Q: A tryptophan in a loop stands out at this site on an NlpC/P60 domain-containing protein, the target of a 91-residue minibinder.

Target: MLNSLKKEDRERLAREEAARESKILNESKKYAQSYKGDNTRGSIALKYALAQVGDVYVWAAAGPTRWDCSGLTMRSFQKAGVSLPHSSRIQVKYRKNIPASSLKPGDLLFFGKPISHVSIYMGGGKMVQAPRPGKRVEVVKFVKMFGKKPFVGARRLQ

Starting binder: MPEDLPPEVRRLVSRLRRRLGRAMRRYLEEYIREGRSPEVAKRLIRELAEEAHDFVEELDEELYEAGLAEYGDFIRAQGKALLGEFERLLQ

Here is the predicted structure of the unmutated complex.
Amino acid sequence: MLNSLKKEDRERLAREEAARESKILNESKKYAQSYKGDNTRGSIALKYALAQVGDVYVWAAAGPTRWDCSGLTMRSFQKAGVSLPHSSRIQVKYRKNIPASSLKPGDLLFFGKPISHVSIYMGGGKMVQAPRPGKRVEVVKFVKMFGKKPFVGARRLQ
Amino acid sequence: MPEDLPPEVRRLVSRLRRRLGRAMRRYLEEYIREGRSPEVAKRLIRELAEEAHDFVEELDEELYEAGLAEYGDFIRAQGKALLGEFERLLQ
Repeated sequence: MLNSLKKEDRERLAREEAARESKILNESKKYAQSYKGDNTRGSIALKYALAQVGDVYVWAAAGPTRWDCSGLTMRSFQKAGVSLPHSSRIQVKYRKNIPASSLKPGDLLFFGKPISHVSIYMGGGKMVQAPRPGKRVEVVKFVKMFGKKPFVGARRLQ
Repeated sequence: MPEDLPPEVRRLVSRLRRRLGRAMRRYLEEYIREGRSPEVAKRLIRELAEEAHDFVEELDEELYEAGLAEYGDFIRAQGKALLGEFERLLQ
């Protein structure tokens, strides 16, 4: 006999998570619509990534409508004329580290020891990412932890 | 497996299949233990995808150091096929 109380708790938590995701998606779309940017490579890549808000996370995907974290950054920078491999562990090897105090829109943010996640800084303490299975491309607050993966560095691909 | 693959790439595919194969067996046992719940199946598929992600990042670094980064998409295709096998196994 399965635990019916456990089932009810799981269903409630699922509804609460769905509500949080809907709120994140709505706010992400608003930010994506209002992002103006400039003609720097970072802004071009960021604008492309923001246009993908709401697309489903699928591991090993690199578009056009499904993405994993490094697939999104790879395709975004491809539109800006920068070739990147489909791997966060390799993308971090491009260019010098940018101190967190010097972040600018378009900087790549790397997480994990060892590195296994990447996002794009968009300014104002926010980032755009394809985060993990079960989620969609989103704009969220940049904090120095992505789940259990600590922030470890940033790169500017000008 | 294509006949013209570099031996290094063949070895990495074998490691991927072994690593994910072990994870799939472990998750299948858990799925059965949890009564073959559809909710458990969905969670375990996501967990396998996360495990595949982290392990393939290791293989990417090995490919890069060997000058074989162009094979990263091929490695990912092999991982996606294994995830598909797992999804079908849980149906």

How do they meet?

A: Every structure and outcome here is computed, and none is measured. The binder's second and third helices lie against that tryptophan, target Trp59, while acidic side chains on helix 2 pair with target Arg89, Lys93, Arg132 and Lys149.

Q: The starting binder is the current lead. Do Glu50 to Tyr and Leu83 to Gln give it better affinity?

A: No, much poorer predicted affinity. On helix 2, Tyr50 gives up the salt bridge to target Arg132, though it hydrogen-bonds to target Lys149. On helix 3, polar Gln83 loses leucine's packing against target Trp59. Either loss could be responsible.

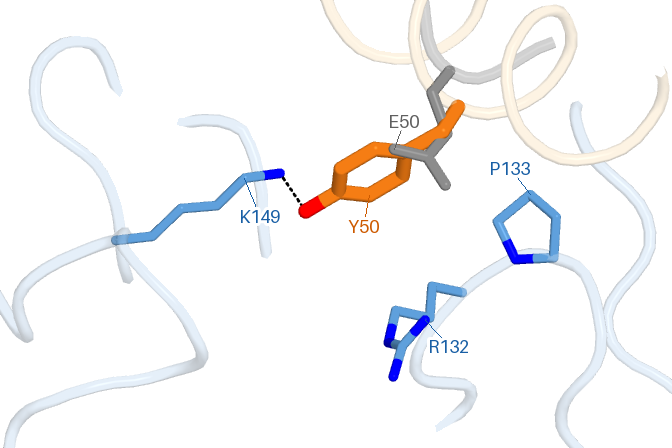
Glu50 to Tyr, with the old side chain gray, the new one orange, and target Arg132, Pro133 and Lys149 blue. Dashes in these pictures mark polar contacts in a single prediction; the discussion ignores those that don't recur across predictions.

Q: Is the candidate with Arg46 to Val, Glu50 to Phe and Tyr64 to Phe better, worse or tied?

A: Far worse, as modelled. The original helix 2 residues meet target Pro133, Arg132, Ile90 and Lys93. This candidate cannot be placed reliably, so its contacts are unknown.

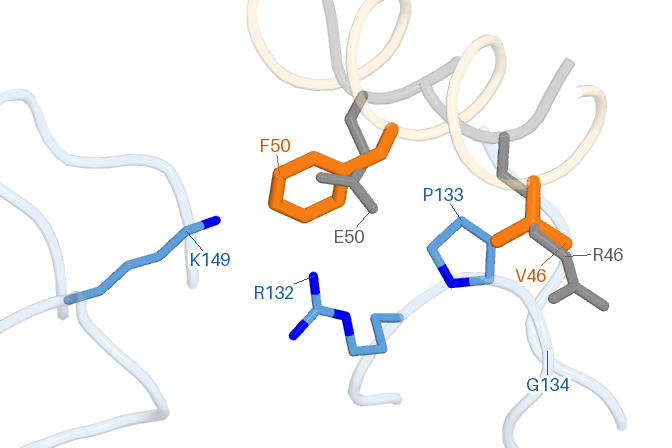
Glu50 to Phe and Arg46 to Val, with target Arg132, Pro133 and Gly134.

Q: What do Asp54 to Lys, Glu61 to Asp and Gly79 to Trp do to binding?

A: They severely impair predicted binding, and the binder's position becomes uncertain. On helix 2, Lys54 reverses a charge paired with target Lys149, and Asp61 shortens the reach toward target Arg89 and Lys93. On helix 3, Trp79 might crowd target Trp59.

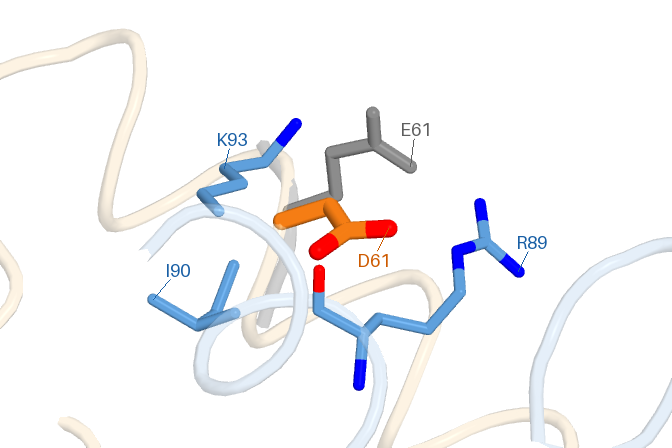
Glu61 to Asp, laid onto the earlier design's pose, with target Arg89, Ile90 and Lys93.

Q: Is the binder improved by His53 to Tyr and Glu58 to Gln?

A: It appears not; predicted binding worsens greatly. On helix 2, His53 hydrogen-bonds to target Trp59 and the backbone of target Ser116. Tyr53 still touches the tryptophan but makes neither bond, perhaps because it is too large. Gln58 loses only a glancing contact with target Arg89.

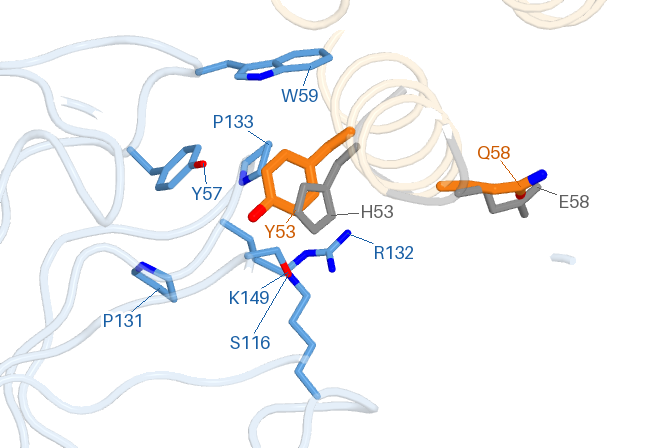
His53 to Tyr and Glu58 to Gln, the old binder laid onto the new pose, with target Trp59, Ser116, Arg132 and Pro133.

Q: With Tyr64 to Phe and Arg76 to Lys, does it bind more or less avidly than the current lead?

A: Less avidly, by prediction. Phe64 still rests on target Ile90 and Lys93, and Lys76, on helix 3, still meets target Ala60 and His86. Elsewhere, binder Asp60 loses its hydrogen bond to target Ser87, which may contribute.

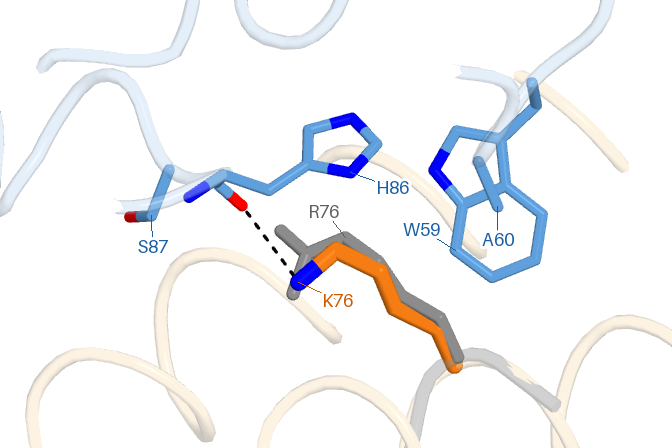
Arg76 to Lys, with target Ala60, His86 and Ser87.

Q: Quick check on Glu58 to Arg with Lys80 to Met: gain, loss or wash?

A: A predicted gain, and this candidate becomes the current lead. Contacts stay the same: position 58 grazes target Arg89, and position 80, on helix 3, lies against target Trp59 and Ala60. Uncharged methionine may suit that nonpolar patch, but neither substitution can be credited alone.

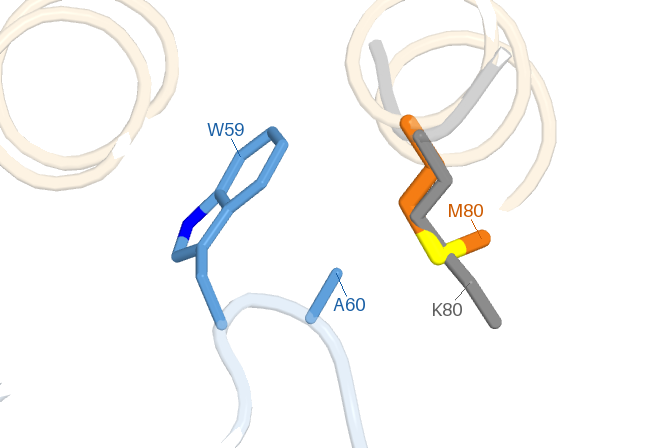
Lys80 to Met, with target Trp59 and Ala60.

Q: Does Arg76 to Lys alone give better affinity than the current lead has?

A: No, far poorer computed affinity. Lysine keeps the packing and the hydrogen bond to the backbone of target His86, yet binder Asp60 again loses its bond to target Ser87. Arginine's broad tip may support that arrangement, though the contacts hardly explain so large a drop.

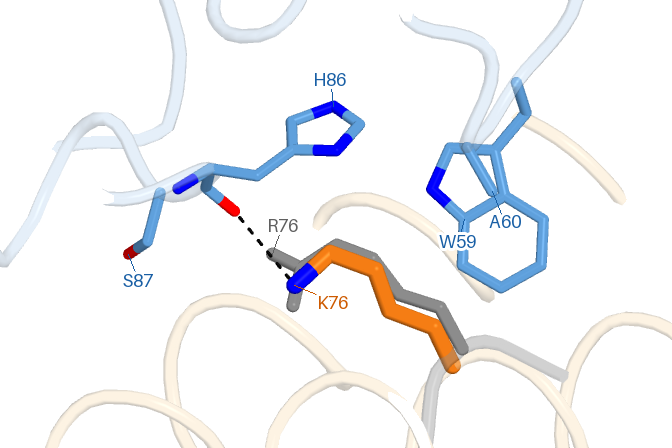
Arg76 to Lys, with target Trp59, Ala60, His86 and Ser87.

Q: How would you tag Glu61 to Ala: better, worse or tie?

A: Much worse in the prediction, with no dependable placement. Alanine cannot form glutamate's salt bridges to target Arg89 and Lys93, which suggests they anchor helix 2.

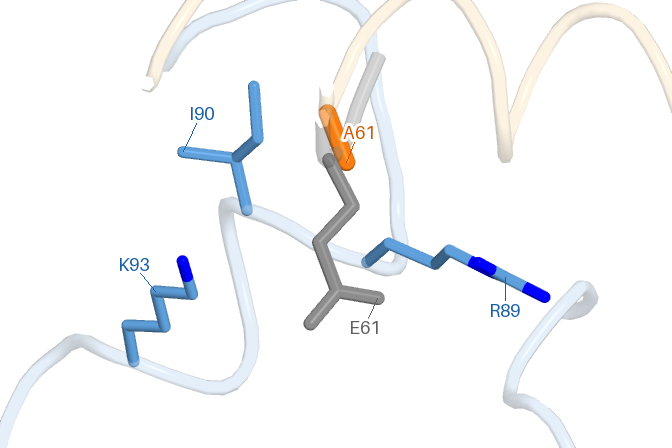
Glu61 to Ala, with target Arg89, Ile90 and Lys93.

Q: Explain what Arg76 to Phe and Leu83 to Ala do.

A: They sharply impair modelled binding and leave the pose unsettled. Phenylalanine's side chain cannot hydrogen-bond to the backbone of target His86, and alanine offers target Trp59 less surface than leucine. Both could matter.

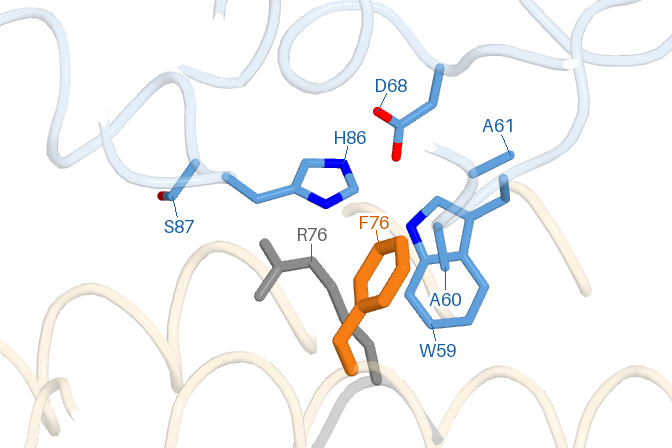
Arg76 to Phe, laid onto the earlier design's pose, with target Trp59, Ala60 and His86.

Q: Is the binder improved by Tyr64 to Met and Met80 to Gln?

A: Apparently not; predicted binding hardly changes. Met64 keeps contact with target Ile90 but loses target Lys93, while Gln80 still meets target Trp59 and Ala60. Both positions seem tolerant, unless opposing effects cancel.

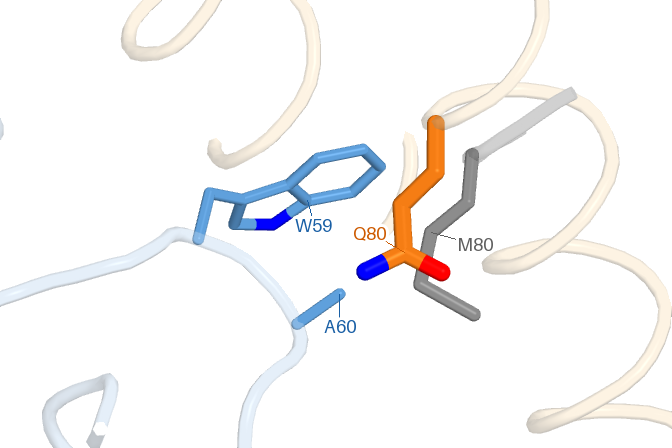
Met80 to Gln, with target Trp59 and Ala60.

Q: Does the Asp54 to Glu candidate bind less or more avidly?

A: More avidly, as computed, making it the current lead. Both acids hydrogen-bond to target Ser116 and pair with target Lys149. Glutamate's extra carbon may let it reach them with less strain.

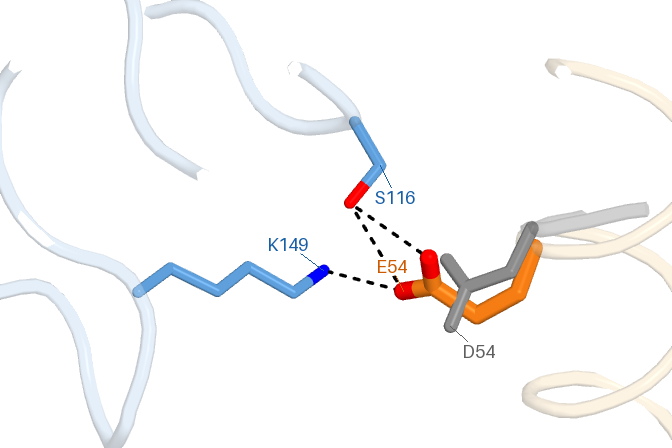
Asp54 to Glu, with target Ser116 and Lys149.

Q: Glu34 to Arg with Arg46 to Tyr: gain, loss or wash?

A: A predicted wash, so the current lead stays. On helix 1, Arg34 loses glutamate's salt bridge to target Lys6. Tyr46 lies against target Pro133 and Gly134, as arginine does.

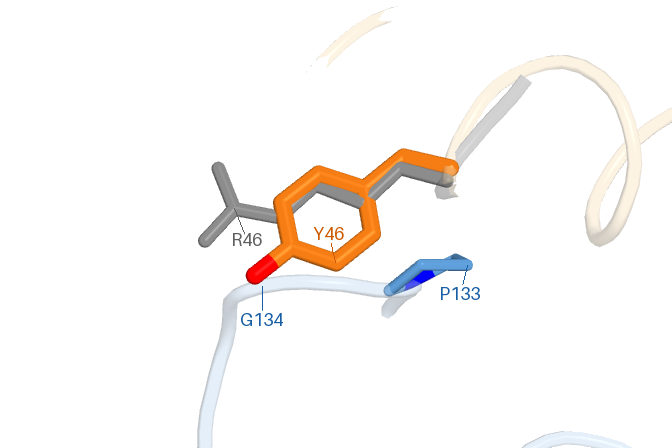
Arg46 to Tyr, with target Pro133 and Gly134.

Q: Do Glu50 to Arg, Glu54 to Thr and Arg58 to Met give better affinity?

A: No, expected affinity is much poorer, and no trustworthy pose emerges. Thr54 lacks the charge that pairs with target Lys149, and Arg50 could repel target Arg132. Position 58 only brushes target Arg89 in the current lead, but its effect cannot be separated.

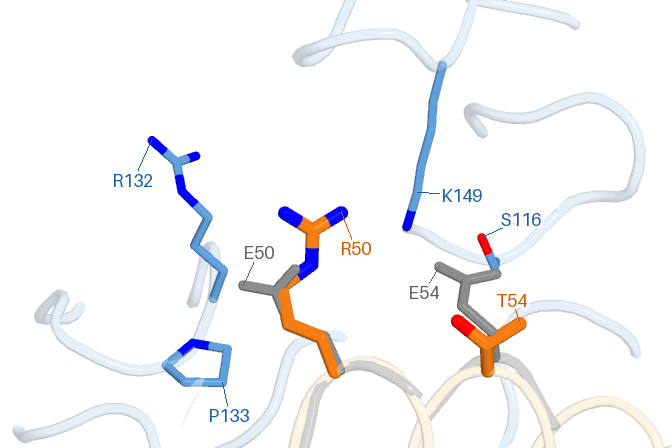
Glu54 to Thr and Glu50 to Arg, laid onto the earlier design's pose, with target Ser116, Arg132 and Lys149.

Q: Better, worse or tie for Ser37 to Arg?

A: A predicted tie, and it is not kept. This loop serine has no lasting target contact. Arginine comes near the similarly charged target Arg10, apparently at little cost.

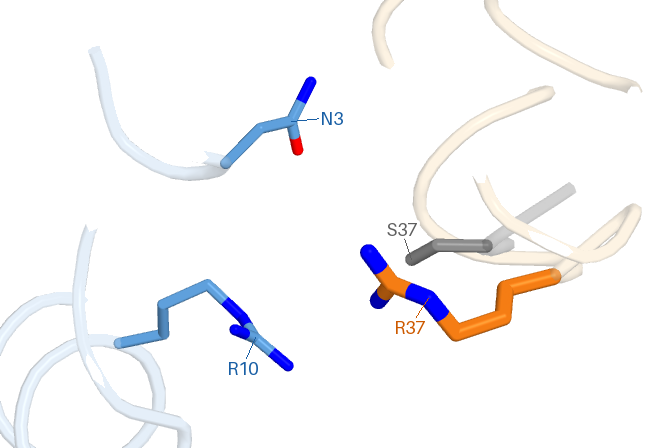
Ser37 to Arg, with target Asn3 and Arg10.

Q: What do Glu34 to Arg, Arg58 to Lys and Ala69 to Leu do to binding?

A: They enhance predicted binding, and this candidate becomes the current lead. On helix 3, Leu69 reaches target Pro85 and Ile90, where alanine makes no steady contact. Arg34 trades the salt bridge to target Lys6 for contact with target Asn3, and Lys58 still grazes target Arg89. The added hydrophobic packing is a plausible cause, though no candidate isolates it.

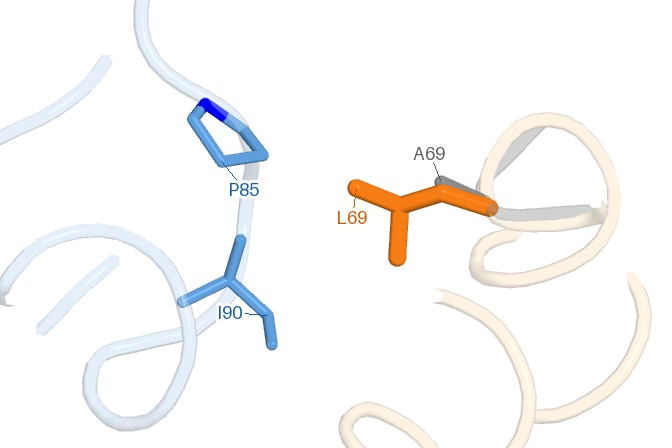
Ala69 to Leu, with target Pro85 and Ile90.

Q: Is the binder improved by Glu50 to Ser, Ala52 to Leu and Glu54 to Met?

A: It appears not; modelled binding falls steeply. Along helix 2, Ser50 scarcely reaches target Pro133, Leu52 keeps alanine's contact with target Trp59, and Met54 loses the hydrogen bond to target Ser116 and the salt bridge to target Lys149. Binder Glu61 also loses its bridge to target Lys93. These polar losses may explain the fall.

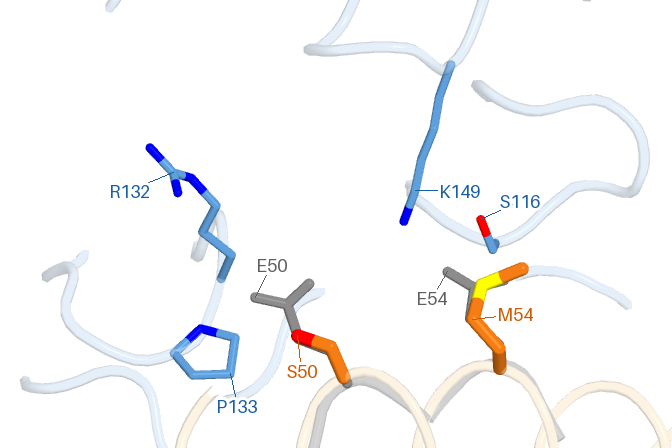
Glu54 to Met and Glu50 to Ser, with target Ser116, Pro133 and Lys149.

Q: Which design is best overall?

A: The one carrying Glu34 to Arg, Asp54 to Glu, Glu58 to Lys, Ala69 to Leu and Lys80 to Met. It is predicted to bind far better than the start, with a confidently modelled interface.

Final binder: MPEDLPPEVRRLVSRLRRRLGRAMRRYLEEYIRRGRSPEVAKRLIRELAEEAHEFVEKLDEELYEAGLLEYGDFIRAQGMALLGEFERLLQ

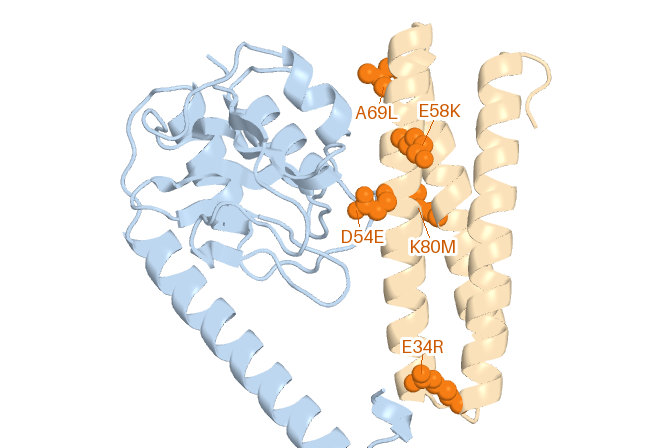
The final complex, with the target pale blue, the binder pale orange, and side chains that differ from the start as orange spheres.

Q: What does this target want from a binder?

A: The predictions favor acids facing its basic residues: Glu61 for target Arg89 and Lys93, and Glu54, in preference to aspartate, for target Lys149. They favor arginine over lysine at 76, beside target His86. Binder His53, Glu57 and Asp60 supply hydrogen bonds to target serines, though the latter two are never varied.

On evidence from combined substitutions, they also favor Leu83 and an uncharged residue at 80 against target Trp59, and Leu69 against target Pro85 and Ile90. Binder positions 34, 37 and 58 look more permissive. The changes to avoid are removing the acid at 54 or 61 and replacing Arg76. Replacing Glu50, His53 or Leu83 also looks risky, although each is only altered alongside other residues.